# An antibody Fv designed against HigA-2

The target was the antitoxin HigA-2 from Vibrio cholerae serotype O1.

Target sequence: MSNRDLFAELSSALVEAKQHSEGKLTLKTHHVNDVGELNISPDEIVSIREQFNMSRGVFARLLHTSSRTLENWEQGRSVPNGQAVTLLKLVQRHPETLSHIAEL

Starting Fv: VH: EVQLVQSGAEVKKPGSSVKVSCKASGGTFRHDVISWVRQAPGQGLEWMGGIIPILDYINYAQKFQGRVTITADESTSTAYMELSSLRSEDTAVYYCARQDLFDIIYFASLDSWGQGTLVTVSS VL: NFMLTQPHSVSESPGKTVTISCTRSSGKIGRSSVYWYQQRPGSAPTTVIYRNNQRPSGVPDRFSGSIDSSSNSASLTISGLKTEDEADYYCQSSDSDSDIRVFGGGTKLTVL

Here is the predicted structure of the unmutated complex.
Amino acid sequence: MSNRDLFAELSSALVEAKQHSEGKLTLKTHHVNDVGELNISPDEIVSIREQFNMSRGVFARLLHTSSRTLENWEQGRSVPNGQAVTLLKLVQRHPETLSHIAEL
Amino acid sequence: EVQLVQSGAEVKKPGSSVKVSCKASGGTFRHDVISWVRQAPGQGLEWMGGIIPILDYINYAQKFQGRVTITADESTSTAYMELSSLRSEDTAVYYCARQDLFDIIYFASLDSWGQGTLVTVSS
Amino acid sequence: NFMLTQPHSVSESPGKTVTISCTRSSGKIGRSSVYWYQQRPGSAPTTVIYRNNQRPSGVPDRFSGSIDSSSNSASLTISGLKTEDEADYYCQSSDSDSDIRVFGGGTKLTVL
């Protein structure tokens, strides 16, 4: 997946979320599009981490979150917020993003 | 490409400590996953612990918890393993080994091992 | 915690094929990457397989790795055996949730 495609996808999701939050977006035909399009399952989160062959502790530290928070996401005890989902989707589709995060 | 060069052999008395160094050259140290692995004479490989310098992330095998300390110095590209309260059973060759934290991204994972450091614990 | 069990020794003739097994005692094999190391006497180990079935640059294509879910084991297969393949071979993996790494007991390969 090209970087251009990912940026466009991310930008669109962020604009729609902002407009929905502000009550500006008419929801007749787009209700599902605005909120439900960007999600991730517990199994997908585990799969991303295992793709990198990383422990929960290492992966959580790279994502600047706690091991407990990541465990809760992976076990379905909590749901990542929209920003965390966006980050996980970026890493899933563009694995090099994770190495860029490490350099921050 | 990355070479790991370890400090020389040591002879130690029971109850003392040993600190083995592992200097990386020819590559980027900060993305390394450095493991310490030992091998007693005639025995297999035993993982002791590891460090990821860019994350300041350290993990130890339960068997060595409380006796082993692993550190890294990015400015010298050197990892260290210190084992305290030495016993005769700690006589072994101690290896450092590296993997790239992001080997899936670069497609050119070149694991490398240091030459080994013999530590002999005798009275 | 888990264990990786390997046969103590295997032997086979030059030109033949050998398979070295690595059975995981608990947890599903292959969820964490399986590595295979070759160690010749007096030398440091070298990696011959990473990520279950990938060969590092410079490792001959007669070395291959595989996962068998039904036996919960990994295998190193060496075809076209050469006398220089005579060595100890170790598998290694980790817990998928922790960063604790475990080596198998090692297998001595004799090429007769």

Structures and outcomes alike came from computational prediction, and nothing was measured in the lab.

## CDR-H2 and the light-chain loops

Step 1 combined heavy p.Tyr57Ile and p.Ile104Ser (numbered sequentially along each chain). The tyrosine had rested on target Gly57, Val58 and Arg61, and the isoleucine on target Gln51 and Phe52. Predicted affinity held, and the starting design remained the baseline. The pose shifted: heavy Ile57 only grazed the target, while heavy Ser104 kept its neighbours. New hydrogen bonds to target Phe52 and Asn53 may have offset the lost packing.

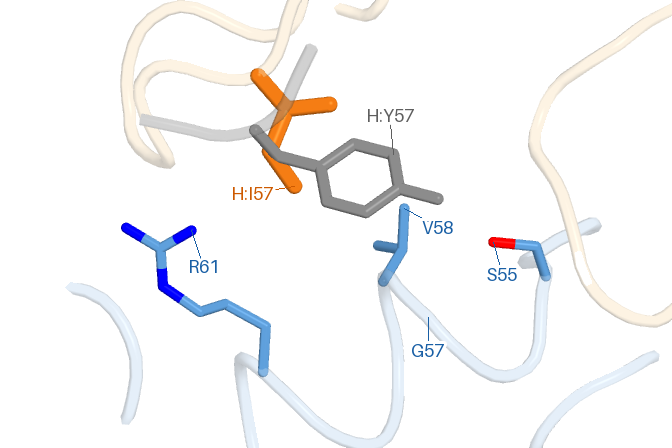
Heavy p.Tyr57Ile, with the old side chain gray, the new one orange, and target Gly57, Val58 and Arg61 blue. In every panel, a dashed line is a polar contact in that particular model; the text counts only contacts that most of the models share.

Step 2 made light p.Ser33Asn and p.Ser96Leu, where the serines had formed backbone hydrogen bonds with target Asn53 and Arg49, respectively. The pair produced a gain in predicted binding and was kept. Both bonds survived, and light Asn33 added packing against target Asn53. Light Leu96 lay against target Glu50, Asn53 and Met54 and bonded backbone to backbone with Arg56. The extra buried surface probably helped.

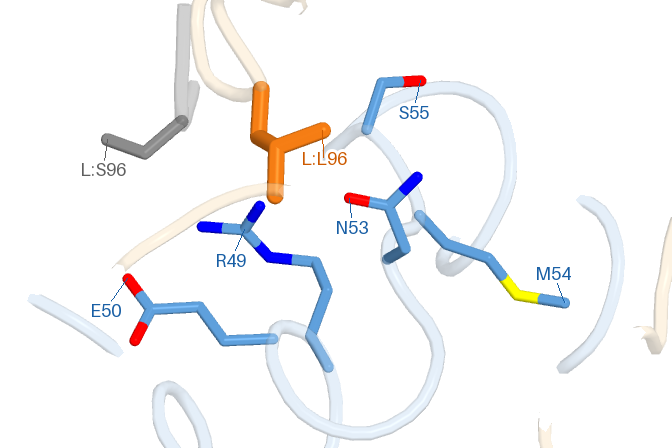
Light p.Ser96Leu beside target Arg49, Glu50, Asn53 and Met54.

## The interface margins and CDR-L3

Step 3 introduced heavy p.Gln99Glu, p.Ile104Val and p.Leu110Val with light p.Ser98Leu. Only heavy Ile104 had made a steady contact, with target Phe52. Modelled binding seemed slightly stronger, and this variant became the baseline. Heavy Val104 kept that contact and the others made none, leaving the gain unexplained.

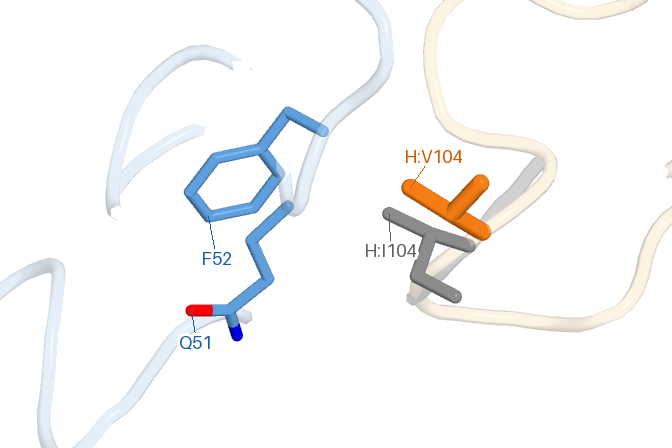
Heavy p.Ile104Val beside target Gln51 and Phe52.

Step 4 tried heavy p.Val33Thr and p.Ala108Leu, at positions without lasting target contact. Computed affinity held, so neither was retained. The new side chains also stayed clear of the target, which may explain the indifference.

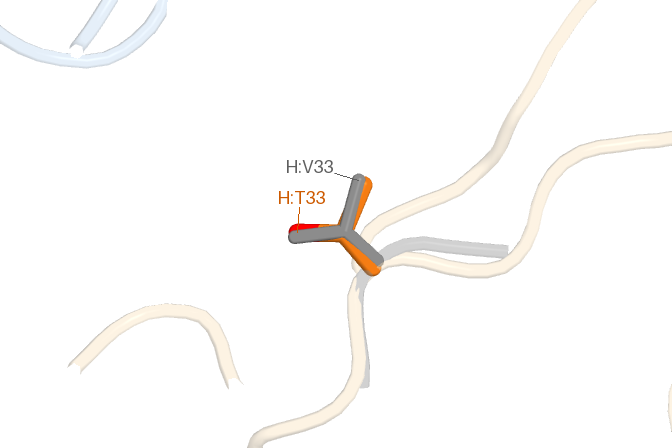
Heavy p.Val33Thr, with no target residue near enough to draw.

Step 5 paired heavy p.Val104Tyr with light p.Leu96Asp. The valine had touched target Phe52, and the leucine target Arg49 and Asn53 through Arg56. The pair produced no net change in predicted binding and was set aside. Heavy Tyr104 stayed on target Phe52, while light Asp96 formed a salt bridge with target Arg56, perhaps compensating for the leucine's packing.

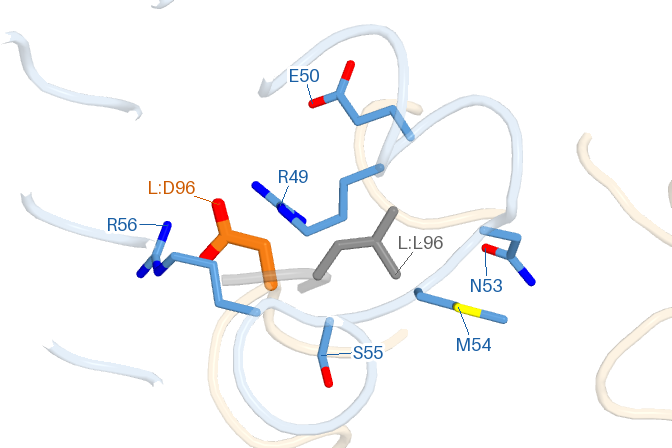
Light p.Leu96Asp beside target Arg49, Asn53, Met54 and Arg56.

Step 6 made heavy p.Ile54Val, shortening a side chain that sat on target Ala102. Predicted binding seemed level with the baseline, which stood. The valine only brushed target Ala102 and Glu103, suggesting that the extra carbon had contributed little.

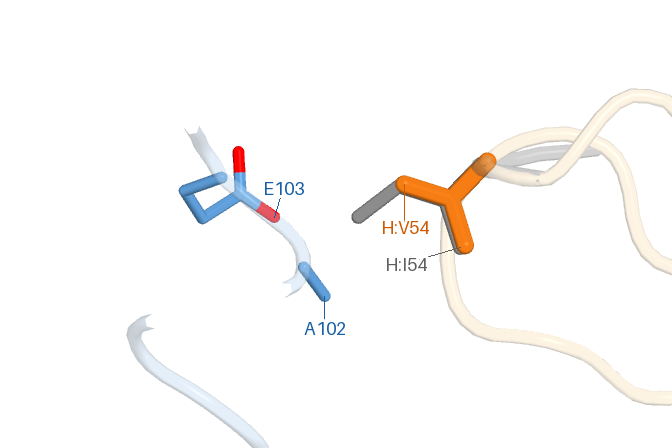
Heavy p.Ile54Val beside target Ala102 and Glu103.

## CDR-H3 and the surface around target Met54

Step 7 combined heavy p.Phe102Glu with light p.Asn33Leu. The phenylalanine had nestled among target Met54, Leu62, Leu98, Ser99 and Ala102, and the asparagine against target Asn53. As a result of these mutations, predicted affinity fell sharply, and both were dropped. Light Leu33 preserved its contacts, but heavy Glu102 lost the ring's packing and sat near target Glu103. Vacating a hydrophobic patch and bringing like charges together were the likely costs.

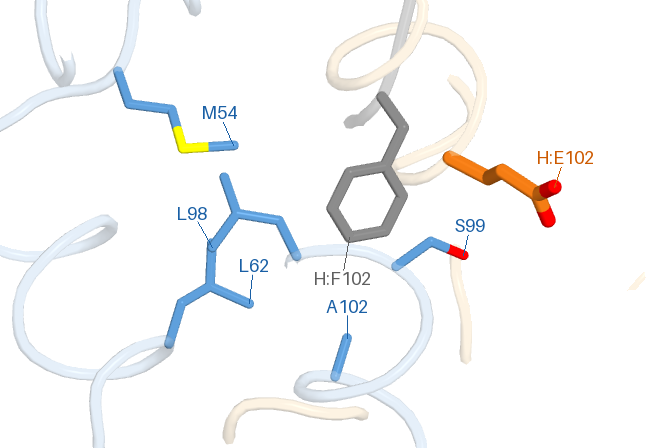
Heavy p.Phe102Glu beside target Met54, Leu62, Leu98 and Ala102.

Step 8 made heavy p.Tyr57Asp and p.Ile105Phe with light p.Ser32His and p.Asp97Ser. On the target, the tyrosine had touched Gly57 and Val58, and the isoleucine Phe52, Pro95 and Glu96; the serine had grazed Asn53, and the aspartate had salt-bridged Arg49 and Arg56. The set produced a loss in modelled binding and was discarded. Heavy Phe105 met target Gln51, Phe52 and Pro95, heavy Asp57 and light His32 made glancing contact, and light Ser97 disengaged. The missing salt bridges plausibly contributed.

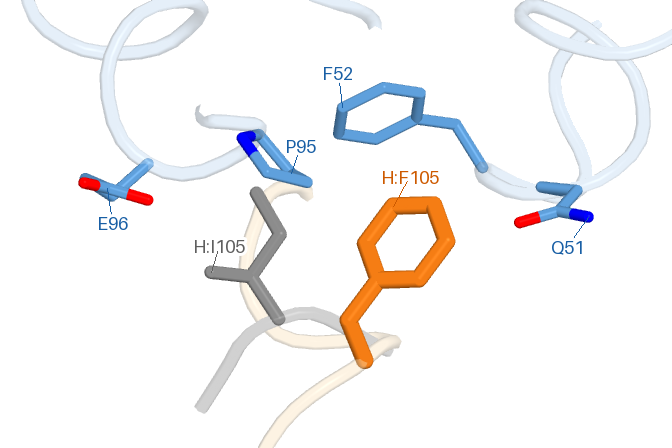
Heavy p.Ile105Phe beside target Gln51, Phe52, Pro95 and Glu96.

Step 9 brought heavy p.Leu101Val and p.Phe102Tyr together with light p.Asn33His and p.Asp97Glu. The heavy residues had covered the patch around target Met54, while the light ones had engaged target Asn53, Arg49 and Arg56. Predicted binding seemed weaker than for the baseline, which stayed. Heavy Tyr102 moved to target Asn53, Met54 and Val58, heavy Val101 and light His33 bonded to target Asn53, and light Glu97 made no salt bridge. Even an added hydroxyl or a longer acid may have spoiled the fit.

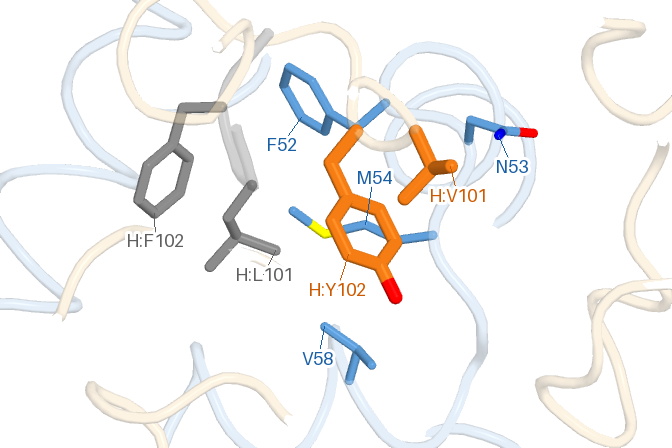
Heavy p.Phe102Tyr and p.Leu101Val near target Phe52, Asn53, Met54 and Val58, with the old binder overlaid on the new pose.

Step 10 changed only heavy p.Val104Lys, at a contact with target Phe52. As a result, predicted affinity increased, and the lysine was carried forward. It reached target Asn53 as well as Phe52 without forming a salt bridge, so its long, flexible chain may have suited this surface.

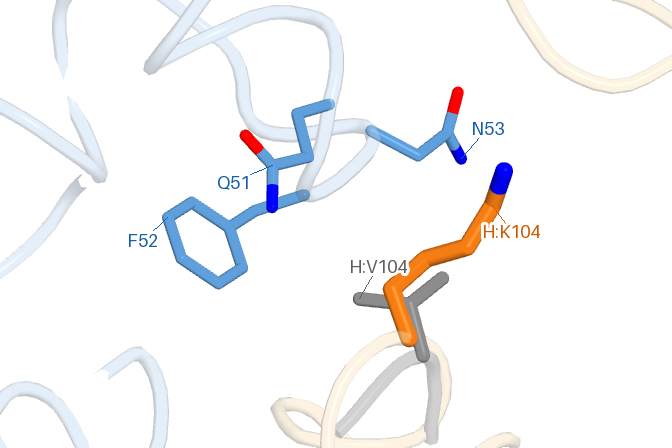
Heavy p.Val104Lys beside target Gln51, Phe52 and Asn53.

Step 11 paired heavy p.Lys104Phe with light p.Leu96Ser. The lysine had touched target Phe52 and Asn53, and the leucine target Arg49 and Asn53 through Arg56. Introduced into the baseline, they produced a large loss in computed binding and were rejected. Heavy Phe104 lay among target Phe52, Met54, Pro95 and Leu98, while light Ser96 kept target Arg49 and gained Glu50 but released the loop. Heavy Phe102 and Ile105 also lost contacts, so both crowding in CDR-H3 and the uncovered loop may have mattered.

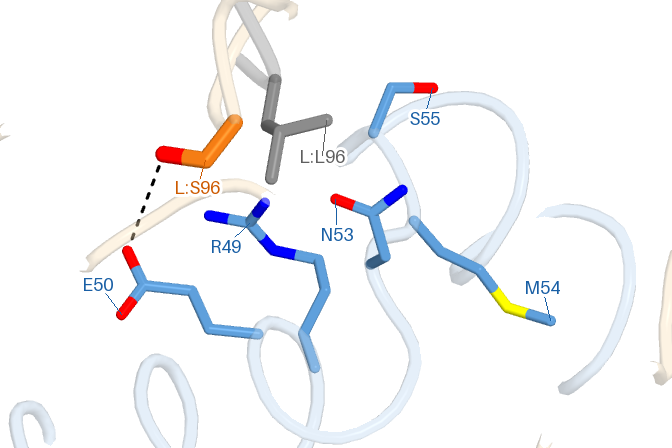
Light p.Leu96Ser beside target Arg49, Glu50, Asn53 and Met54.

## CDR-L1 and CDR-H2

Step 12 made light p.Arg31His and p.Asp99Ile. The arginine had salt-bridged target Glu50, and the aspartate had leaned on target Ser55. Modelled binding seemed far weaker, and the baseline stood. The pose shifted, light His31 merely skimmed target Asn53, and light Ile99 found no steady partner. Losing the charge pair may have loosened this side of the interface.

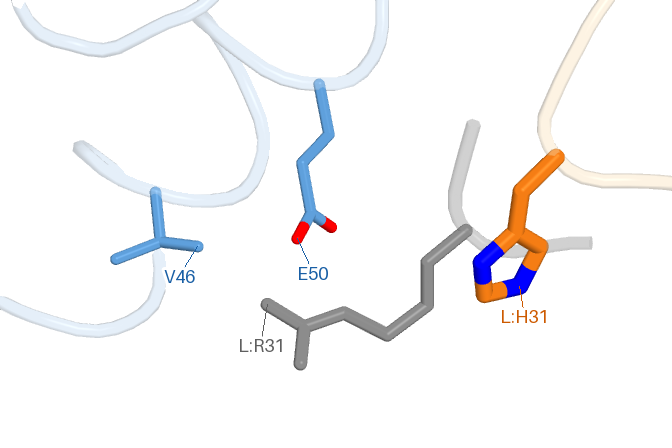
Light p.Arg31His beside target Val46 and Glu50.

Step 13 combined heavy p.Asp56Arg and p.Ile105Pro with light p.Arg31Tyr and p.Leu96Gly. In order, their old target partners were Arg61; Phe52, Pro95 and Glu96; Glu50; and Arg49 with Asn53 through Arg56. Predicted affinity dropped steeply, and none was kept. In a shifted pose, heavy Arg56 grazed target Arg61, heavy Pro105 retained only target Pro95, light Tyr31 disengaged, and light Gly96 kept just its backbone bond to target Arg56. These losses probably added up.

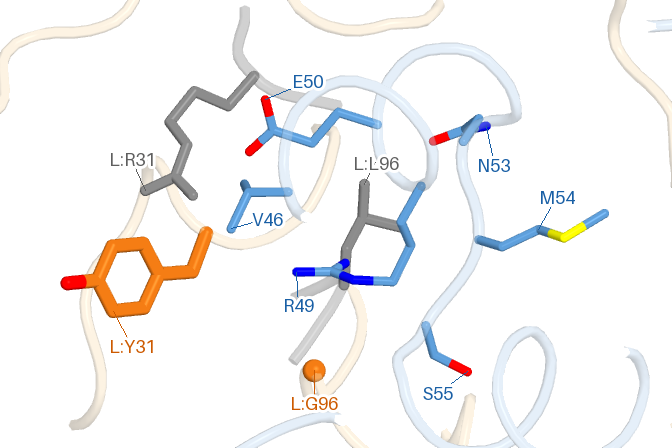
Light p.Leu96Gly and p.Arg31Tyr beside target Arg49, Glu50, Asn53 and Met54.

Step 14 joined heavy p.Ile54Val with light p.Asn33Ser, at contacts with target Ala102 and Asn53, respectively. The pair produced a slight gain in predicted binding and entered the baseline. The valine stayed on target Ala102, and the serine kept only its backbone bond. The benefit may have been indirect, as heavy Phe102 and Ile105 now reached target Leu98 and heavy Lys104 bonded to the backbone of target Gln51.

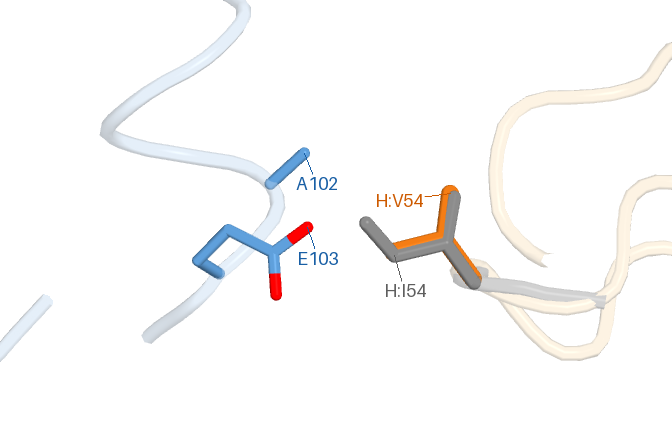
Heavy p.Ile54Val near target Ala102 and Glu103.

Step 15 tried heavy p.Tyr57Met with light p.Arg31Lys. The tyrosine had covered target Gly57, Val58 and Arg61, and the arginine had paired with target Glu50. Computed binding seemed weaker than for the baseline, so both were dropped. Light Lys31 preserved the salt bridge, whereas heavy Met57 and Asp56 lost target Arg61, pointing tentatively to CDR-H2.

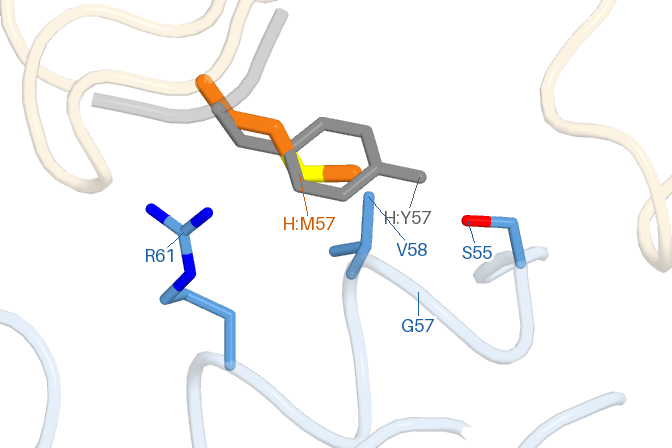
Heavy p.Tyr57Met beside target Gly57, Val58 and Arg61.

## The whole interface

The best design came from step 14, with a confidently modelled interface and far better predicted binding than the start. It carried heavy p.Ile54Val, p.Gln99Glu, p.Ile104Lys and p.Leu110Val, plus light p.Ser96Leu and p.Ser98Leu.

Final Fv: VH: EVQLVQSGAEVKKPGSSVKVSCKASGGTFRHDVISWVRQAPGQGLEWMGGIIPVLDYINYAQKFQGRVTITADESTSTAYMELSSLRSEDTAVYYCAREDLFDKIYFASVDSWGQGTLVTVSS VL: NFMLTQPHSVSESPGKTVTISCTRSSGKIGRSSVYWYQQRPGSAPTTVIYRNNQRPSGVPDRFSGSIDSSSNSASLTISGLKTEDEADYYCQSSDLDLDIRVFGGGTKLTVL

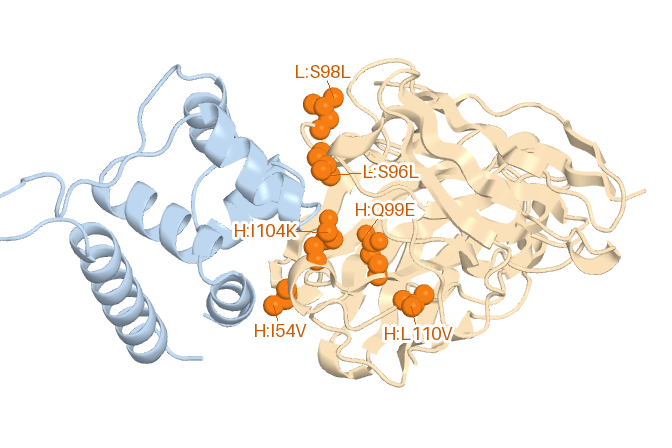
The final complex, with the target pale blue, the binder pale orange, and side chains that differ from the start as orange spheres.

The predictions favored hydrophobic CDR-H3 residues, heavy Leu101, Phe102 and Ile105, over target Phe52, Met54 and Leu98, with heavy Tyr57 against target Val58 and Arg61. Lysine at heavy 104 was the only gain traced to a single mutation, and heavy 54 accepted isoleucine or valine. On the light chain, they favored a positive residue at 31 facing target Glu50, aspartate at 97 facing target Arg49 and Arg56, and leucine at 96 along the target loop, where aspartate also appeared tolerable.

They disfavored glutamate or tyrosine at heavy 102, phenylalanine at heavy 104, serine or glycine at light 96, and breaking the light-chain salt bridges. Each of those changes came with other mutations, so these cautions remain inferences.